# Designing a nanobody against a Streptomyces YrhB domain

The target is a YrhB domain-containing protein from Streptomyces: MLNHGEALRVAEALLQQERGPYDPELVIDYENAEIRGGLLIAPFNSPEYLESRDPQDMLLDCWPILVDLKSGKARLGTIEDRQLWQEE

The starting nanobody, numbered sequentially rather than by an antibody scheme: EVQLVESGGGLVQAGESLRLSCAASGSLFPLLLMGWYRQPPGKQREGVAAINWFNQKAYAESVKGRFAISKANAKNTVYLQMNSLRPEDTAVYYCKVVDREATYWGQGTQVTVSS

Predicted complex (target, then binder):
Amino acid sequence: MLNHGEALRVAEALLQQERGPYDPELVIDYENAEIRGGLLIAPFNSPEYLESRDPQDMLLDCWPILVDLKSGKARLGTIEDRQLWQEE
Amino acid sequence: EVQLVESGGGLVQAGESLRLSCAASGSLFPLLLMGWYRQPPGKQREGVAAINWFNQKAYAESVKGRFAISKANAKNTVYLQMNSLRPEDTAVYYCKVVDREATYWGQGTQVTVSS
Repeated sequence: MLNHGEALRVAEALLQQERGPYDPELVIDYENAEIRGGLLIAPFNSPEYLESRDPQDMLLDCWPILVDLKSGKARLGTIEDRQLWQEE
Repeated sequence: EVQLVESGGGLVQAGESLRLSCAASGSLFPLLLMGWYRQPPGKQREGVAAINWFNQKAYAESVKGRFAISKANAKNTVYLQMNSLRPEDTAVYYCKVVDREATYWGQGTQVTVSS
């Protein structure tokens, strides 16, 4: 079973693997990463947003990376994962 | 077609609080971003606060620590709690909502802060 730090490293690797040569730079939002239901949920966005937290810097299409702590497998989230972000 | 209903604006004195709300209806998709923009008198529209589906939040520097954005996903509603209001917060406040197909804007609600 991966711990939090191991799972974050897996998420970082997937993020860089998925980045194309013309895509904007993307970084994990470590402050908002969390474990829920045996998954690490790793949000990401632009480095500008992570520094500024300003609306003008927020990218809109950055579905969080999900890392299964038991298997160590990672994937991008999709709309089918929306229950993971339910608000009270 | 997404429809936005804004409420909560008005006239208040400096130091007081207001809470804006914006309810979105008619979307067939999750709302990727909900937020608030404002247009002060004689100025361009500027971003105030935003929250995305994943609870990442953003605030303009001028409102950090005073304003708080939140949402109720079950109601497709975004809220802006505006505390310690100042005369320079006077503006028309617009709700912005983005789904995967389009960006939608509310009609705007006036917030006036007197000194």

All structures and binding outcomes here are computed predictions, with no experiments behind them.

## CDR2 and its CDR1 neighbours

Binder Gln56 hydrogen-bonds to target Asp29 and Asn45 and rests against Pro43 and Tyr49, while binder Lys57 bonds to that tyrosine through its backbone. Is Gln56Val + Lys57Ile a predicted gain, a loss or no change?

A loss, and the candidate cannot be placed reliably on the target. Valine cannot form glutamine's side-chain hydrogen bonds, a plausible cause, though either mutation could be responsible.

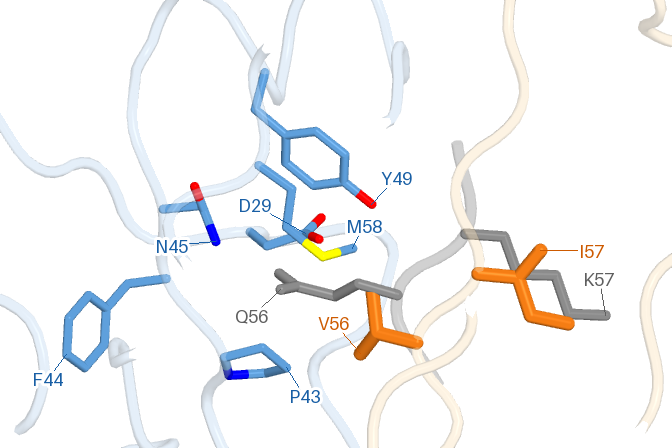
Gln56Val + Lys57Ile near target Asp29, Asn45 and Tyr49, with old side chains gray, new ones orange and target residues blue. The close-ups each come from a single predicted structure, whose polar contacts are dashed; the description keeps to bonds found in a majority of the models.

Binder Leu32 grazes target Leu60 and Trp63, and binder Phe54 sits against target Cys62, Trp63, Pro64 and Trp85. Would Leu32Val + Phe54Ile be expected to disrupt binding?

Yes, predicted binding suffers, and no dependable pose emerges. Both replacements are smaller and branch near the backbone, so they may fit this nonpolar surface poorly.

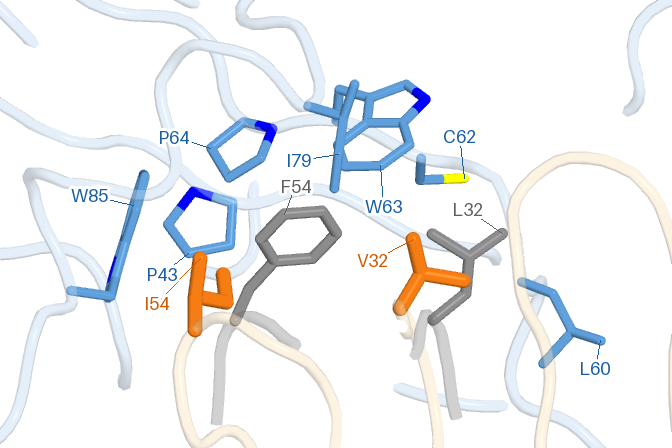
Leu32Val + Phe54Ile near target Leu60, Trp63, Pro64 and Trp85.

Is Phe54Ser alone, replacing the ring that lies against target Cys62, Trp63, Pro64 and Trp85, a predicted upgrade or downgrade?

Neither; it is a sideways move and is not kept. Serine still touches target Pro64 and hydrogen-bonds to the Cys62 backbone, while the backbone of binder Trp53 gains a bond to target Trp85. These polar contacts may offset the lost packing.

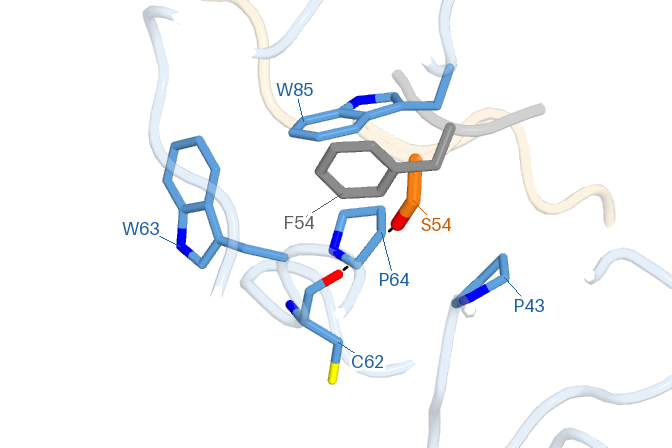
Phe54Ser beside target Cys62, Trp63, Pro64 and Trp85.

Binder Leu33 lies against target Leu60, and binder Tyr59 shares a backbone-to-backbone hydrogen bond with target Arg53. Would Leu33Met + Tyr59Glu bind any differently in the model?

Yes, far more strongly, and both mutations are carried forward. Met33 and Glu59 keep the same contacts, which leaves the gain unexplained. Flexible methionine might fit better, or glutamate might be drawn to the arginine's charge, but no salt bridge appears and neither mutation is tested alone.

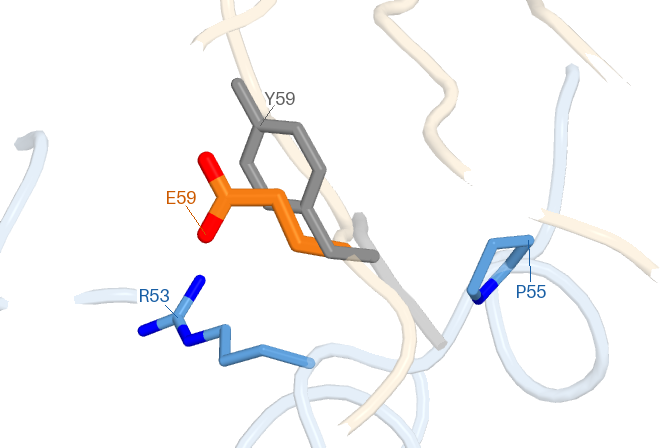
Tyr59Glu beside target Arg53 and Pro55.

Binder Asn52 packs against target Met58, and the backbone of binder Lys57 bonds to target Tyr49. If the budget covers only predicted improvements, does Asn52Glu + Lys57Leu qualify?

It doesn't; predicted binding falls steeply from the best design so far, leaving no trustworthy pose. Adding an acid and removing a base may be costly against this acid-rich target, though the two effects cannot be separated.

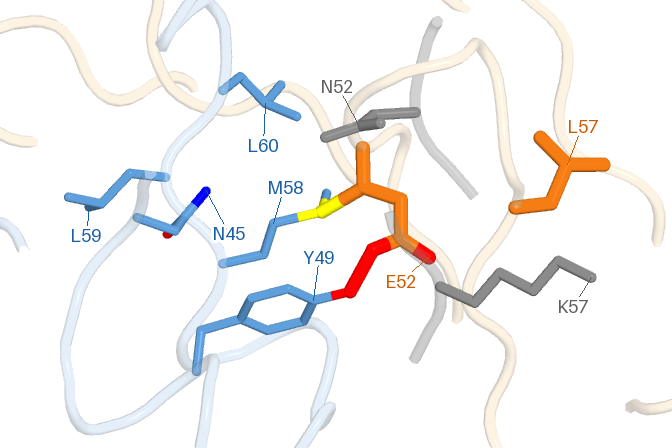
Asn52Glu + Lys57Leu near target Tyr49, Met58 and Leu60.

With Met33 and Glu59 in place, binder Phe54 still covers target Cys62, Trp63, Pro64 and Trp85. Does Phe54Ser make this design a weaker predicted binder?

Yes, weaker. Serine again touches target Pro64 and bonds to the Cys62 backbone. Binder Trp53 and Asn55 gain hydrogen bonds to target Trp85, but Trp53 loses its bond to the target's Arg82 backbone, and binder Asn73 switches from target Trp85 to Glu87. The same mutation was neutral earlier, so its cost seems to depend on the surrounding design.

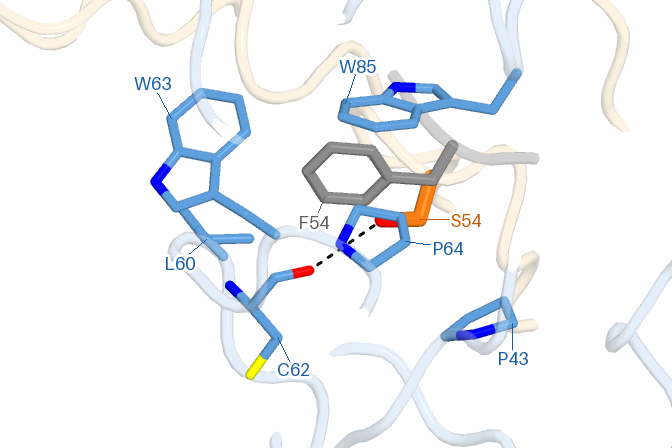
Phe54Ser near target Leu60, Cys62, Trp63, Pro64 and Trp85.

## The tip of CDR2 and the target's C-terminal end

Binder Asn52 rests on target Met58, while binder Asn55 only brushes target Asn32, Trp85 and Glu87. Does the model give a gain, a loss or no change for Asn52Tyr + Asn55His?

A large loss, with no convincing placement on the target. Tyrosine may be too bulky beside target Met58, but the histidine could also contribute.

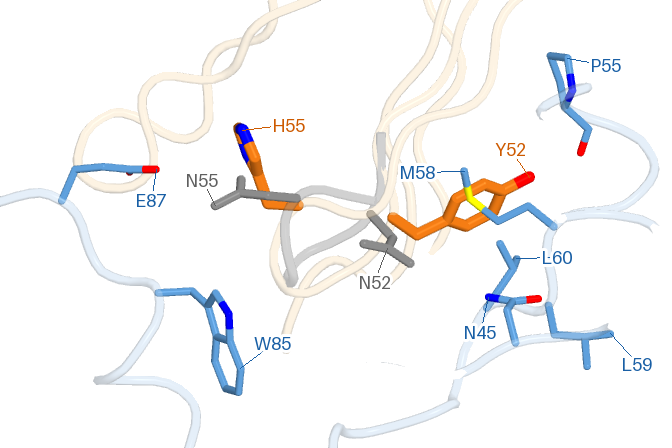
Asn52Tyr + Asn55His laid onto the earlier design's pose, near target Met58, Trp85 and Glu87.

Would Asn55Leu alone, at that position of glancing contact with target Asn32, Trp85 and Glu87, be expected to disrupt binding?

Yes, predicted binding is badly disrupted. Yet leucine packs against target Trp85, Gln86 and Glu87, and binder Lys57 gains a salt bridge to target Glu87. The contacts do not explain the drop, a reminder that a design can touch more of the target and still fare worse.

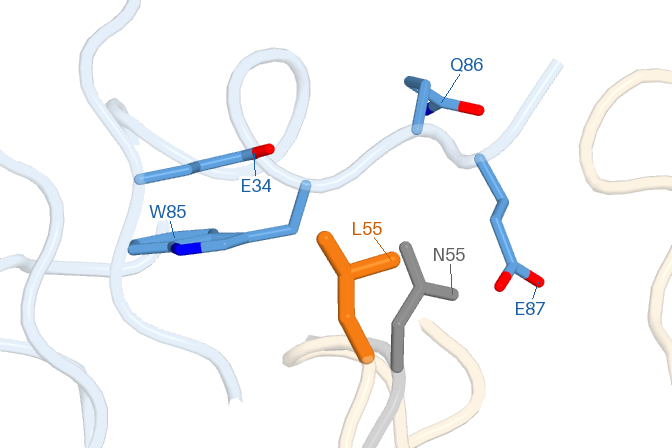
Asn55Leu beside target Trp85, Gln86 and Glu87.

Binder Trp53 lies against target Trp63, Arg82 and Trp85 and bonds to the Arg82 backbone; binder Phe54 covers target Cys62, Trp63, Pro64 and Trp85. Is Trp53Gln + Phe54Trp an upgrade or a downgrade for predicted binding?

A downgrade. Trp54 keeps the phenylalanine's partners, but Gln53 packs only against target Trp63, and binder Asn73 loses its bond to the target's Trp85 backbone. Small packing gains at binder Ala50 and Ala58 do not compensate. Losing the broad ring at 53 is the likelier cause, though it is not isolated.

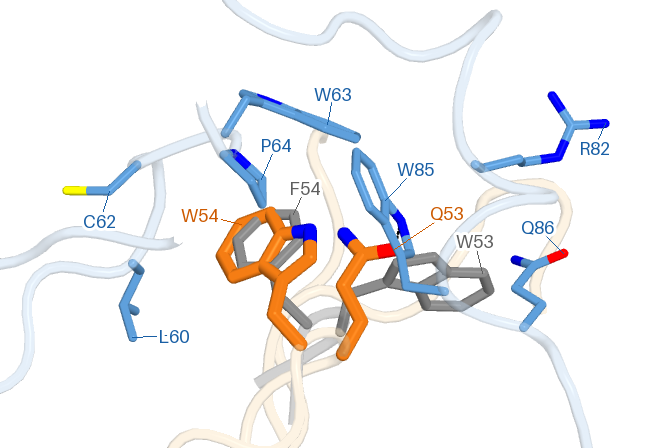
Trp53Gln + Phe54Trp among target Trp63, Pro64, Arg82 and Trp85.

Binder Asn55 still makes only light contact with target Asn32, Trp85 and Glu87. Would Asn55Phe be predicted to bind any differently from the best design so far?

Yes, far more strongly, and it is carried forward. Phe55 packs against target Trp85, Glu87 and Glu88, and binder Lys57 forms a salt bridge with target Glu88. Since leucine fared so poorly here, hydrophobicity alone is an unlikely explanation. A flat ring may suit the target's tryptophan and help settle its acidic tail beside the lysine.

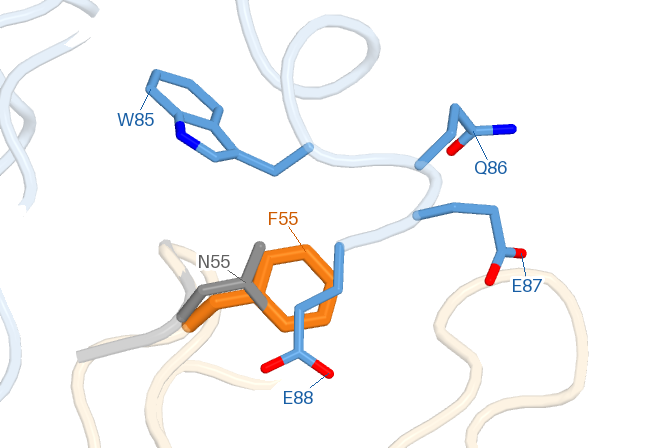
Asn55Phe beside target Trp85, Gln86, Glu87 and Glu88.

Binder Leu32 skims target Leu60 and Asp61, while binder Trp53 contacts target Trp63, Arg82 and Trp85. Does Leu32Thr + Trp53Leu qualify for a budget reserved for predicted improvements?

It doesn't; predicted binding drops sharply and the pose becomes uncertain. Leucine lacks tryptophan's breadth and its hydrogen-bonding ring nitrogen, which probably matters. Threonine at 32 might also disturb the shape of CDR1.

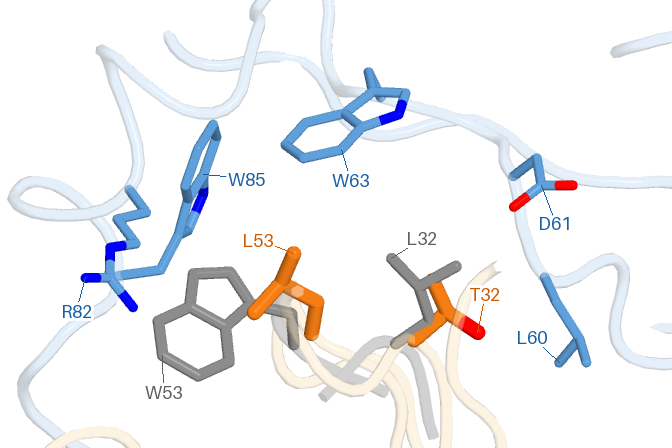
Leu32Thr + Trp53Leu near target Leu60, Trp63, Arg82 and Trp85.

Binder Trp53 spans target Trp63, Arg82 and Trp85, and binder Phe55 lies along target Trp85, Glu87 and Glu88. Might Trp53Met + Phe55Asn make a weaker binder in the model?

Yes, a weaker one. Met53 packs only against target Trp63, and Asn55 hardly reaches Trp85 and Glu87. Binder Lys57 loses its salt bridge, Pro30 its contact with target Arg82, and Asn73 its bond to target Trp85. Undoing Asn55Phe could account for the decline by itself, so methionine's share is unclear.

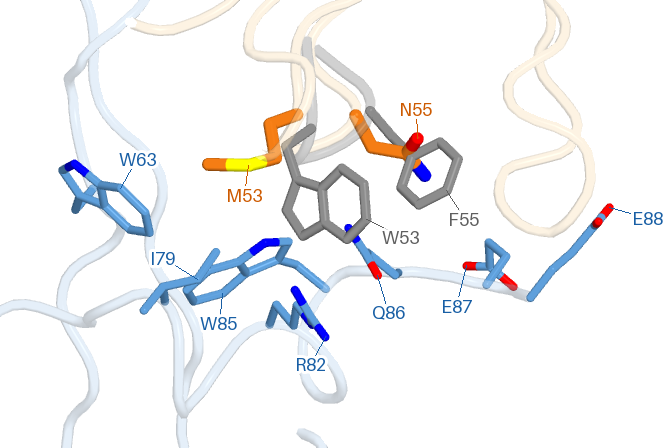
Trp53Met + Phe55Asn near target Trp63, Arg82, Trp85 and Glu88.

## Along the CDR2 hairpin

Binder Glu59 meets target Arg53 through a hydrogen bond between their backbones. Is Glu59Asp a computed gain, a loss or no change?

No real change, and Glu59 stays. Aspartate keeps both the backbone bond and the negative charge, suggesting that side-chain length matters little here.

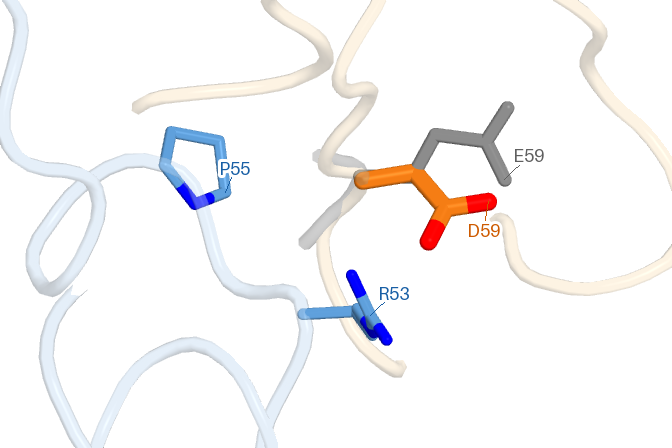
Glu59Asp beside target Arg53 and Pro55.

Binder Trp53 and Phe55 both touch target Trp85, with the first also reaching Trp63 and Arg82 and the second Glu87 and Glu88. Is Trp53Asp + Phe55Asp predicted to disrupt binding?

Yes, severely. Asp53 forms a salt bridge with target Arg82 and hydrogen bonds to Trp63, Trp85 and Gln86, but Asp55 makes only faint contact, and binder Lys57 loses its salt bridge. The new polar bonds probably cannot repay the loss of both rings, especially with extra negative charge near the target's glutamates.

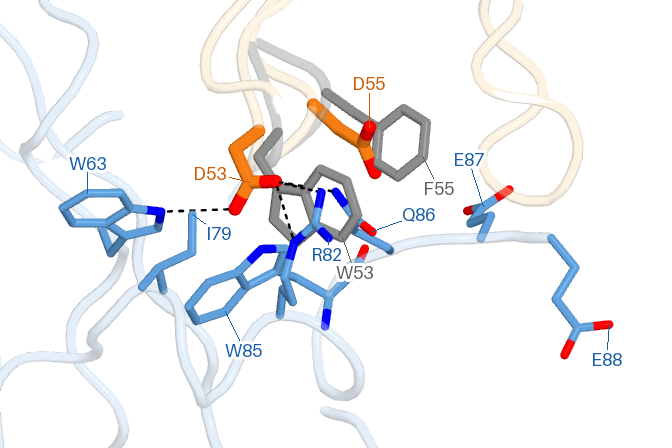
Trp53Asp + Phe55Asp near target Trp63, Arg82, Trp85 and Glu87.

Binder Ala50 sets its methyl group against target Pro55. For predicted binding, is Ala50Trp an upgrade or a downgrade?

A major downgrade. Tryptophan reaches target Tyr49, Pro55 and Met58 and bonds to the Arg53 backbone, but its neighbours pay. Binder Met33 shifts from target Leu60 to Met58, Phe54 loses target Cys62, and Gln56 loses its bond to target Asn45. The large ring appears to push the surrounding interface out of position.

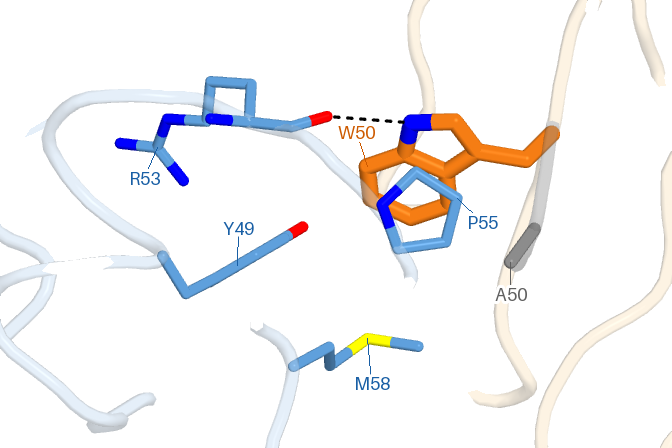
Ala50Trp among target Tyr49, Arg53, Pro55 and Met58.

Binder Ala50 touches target Pro55, and binder Phe55 rests on target Trp85, Glu87 and Glu88. Would Ala50Lys + Phe55Tyr be expected to bind any differently from the best design so far?

Yes, far more weakly. Lys50 bonds to the target's Pro55 backbone and lies against Pro55, Met58 and Leu60, while Tyr55 keeps target Trp85 and hydrogen-bonds to Glu87. Binder Lys57 loses its salt bridge, and Gln56 again loses target Asn45. That echo of Ala50Trp suggests crowding at 50, though the tyrosine may share the blame.

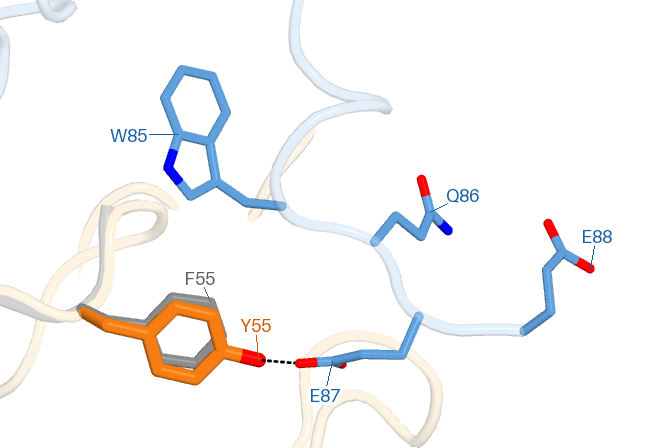
Phe55Tyr beside target Trp85, Gln86, Glu87 and Glu88.

Binder Lys57 has a backbone bond to target Tyr49 and a salt bridge to Glu88, and binder Ala58 nestles against target Asp54 and Pro55. With funds only for predicted improvements, does Lys57Ile + Ala58Ile qualify?

It doesn't; predicted binding plunges, and the model finds no credible pose. Isoleucine cannot form the salt bridge at 57 and may be too large at 58. Every candidate that replaces Lys57 loses its pose, though each also carries another mutation.

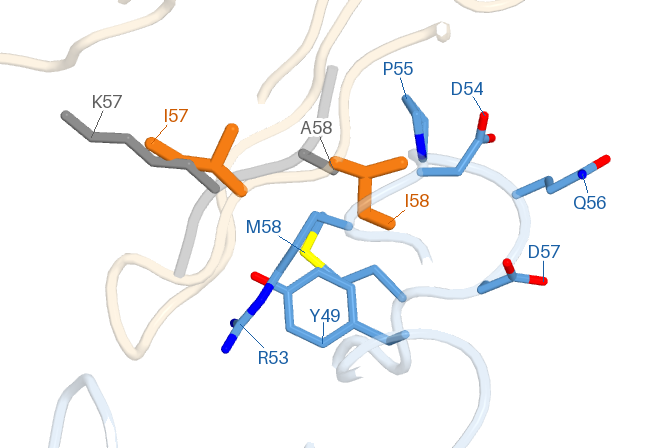
Lys57Ile + Ala58Ile laid onto the earlier design's pose, near target Tyr49, Asp54 and Pro55.

## The whole interface

The best design overall carries Leu33Met + Asn55Phe + Tyr59Glu. It has a confidently modelled interface and is predicted to bind far better than the start.

Its sequence: EVQLVESGGGLVQAGESLRLSCAASGSLFPLLMMGWYRQPPGKQREGVAAINWFFQKAEAESVKGRFAISKANAKNTVYLQMNSLRPEDTAVYYCKVVDREATYWGQGTQVTVSS

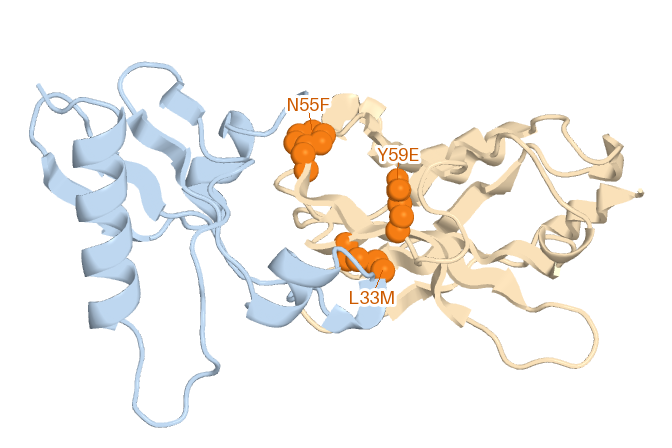
The final complex, with the target pale blue, the binder pale orange and side chains that differ from the start as orange spheres.

What does this target want from a binder?

The predictions favor an aromatic CDR2 tip, with Trp53, Phe54 and Phe55 gathered around target Trp85 and the first two also covering Trp63. Phe55 has the clearest support, since it gives a large gain alone where leucine gives a large loss.

Beside these rings, they favor keeping binder Gln56 for hydrogen bonds to target Asp29 and Asn45, and Lys57 for its charge near target Glu88. Compact residues seem to suit the target's Pro55 and Met58: Ala50 most clearly, with Asn52 and Ala58 supported only by paired mutations. Met33, against target Leu60, is favored together with Glu59, whose backbone bonds to target Arg53 and for which aspartate serves about equally well. Binder Pro30, Lys64, Asn73 and Val98 supply further contacts but are untested.

The predictions argue against bulk at 50, against trading the tip's rings for acidic or aliphatic side chains, and against adding contacts at one position at the expense of its neighbours.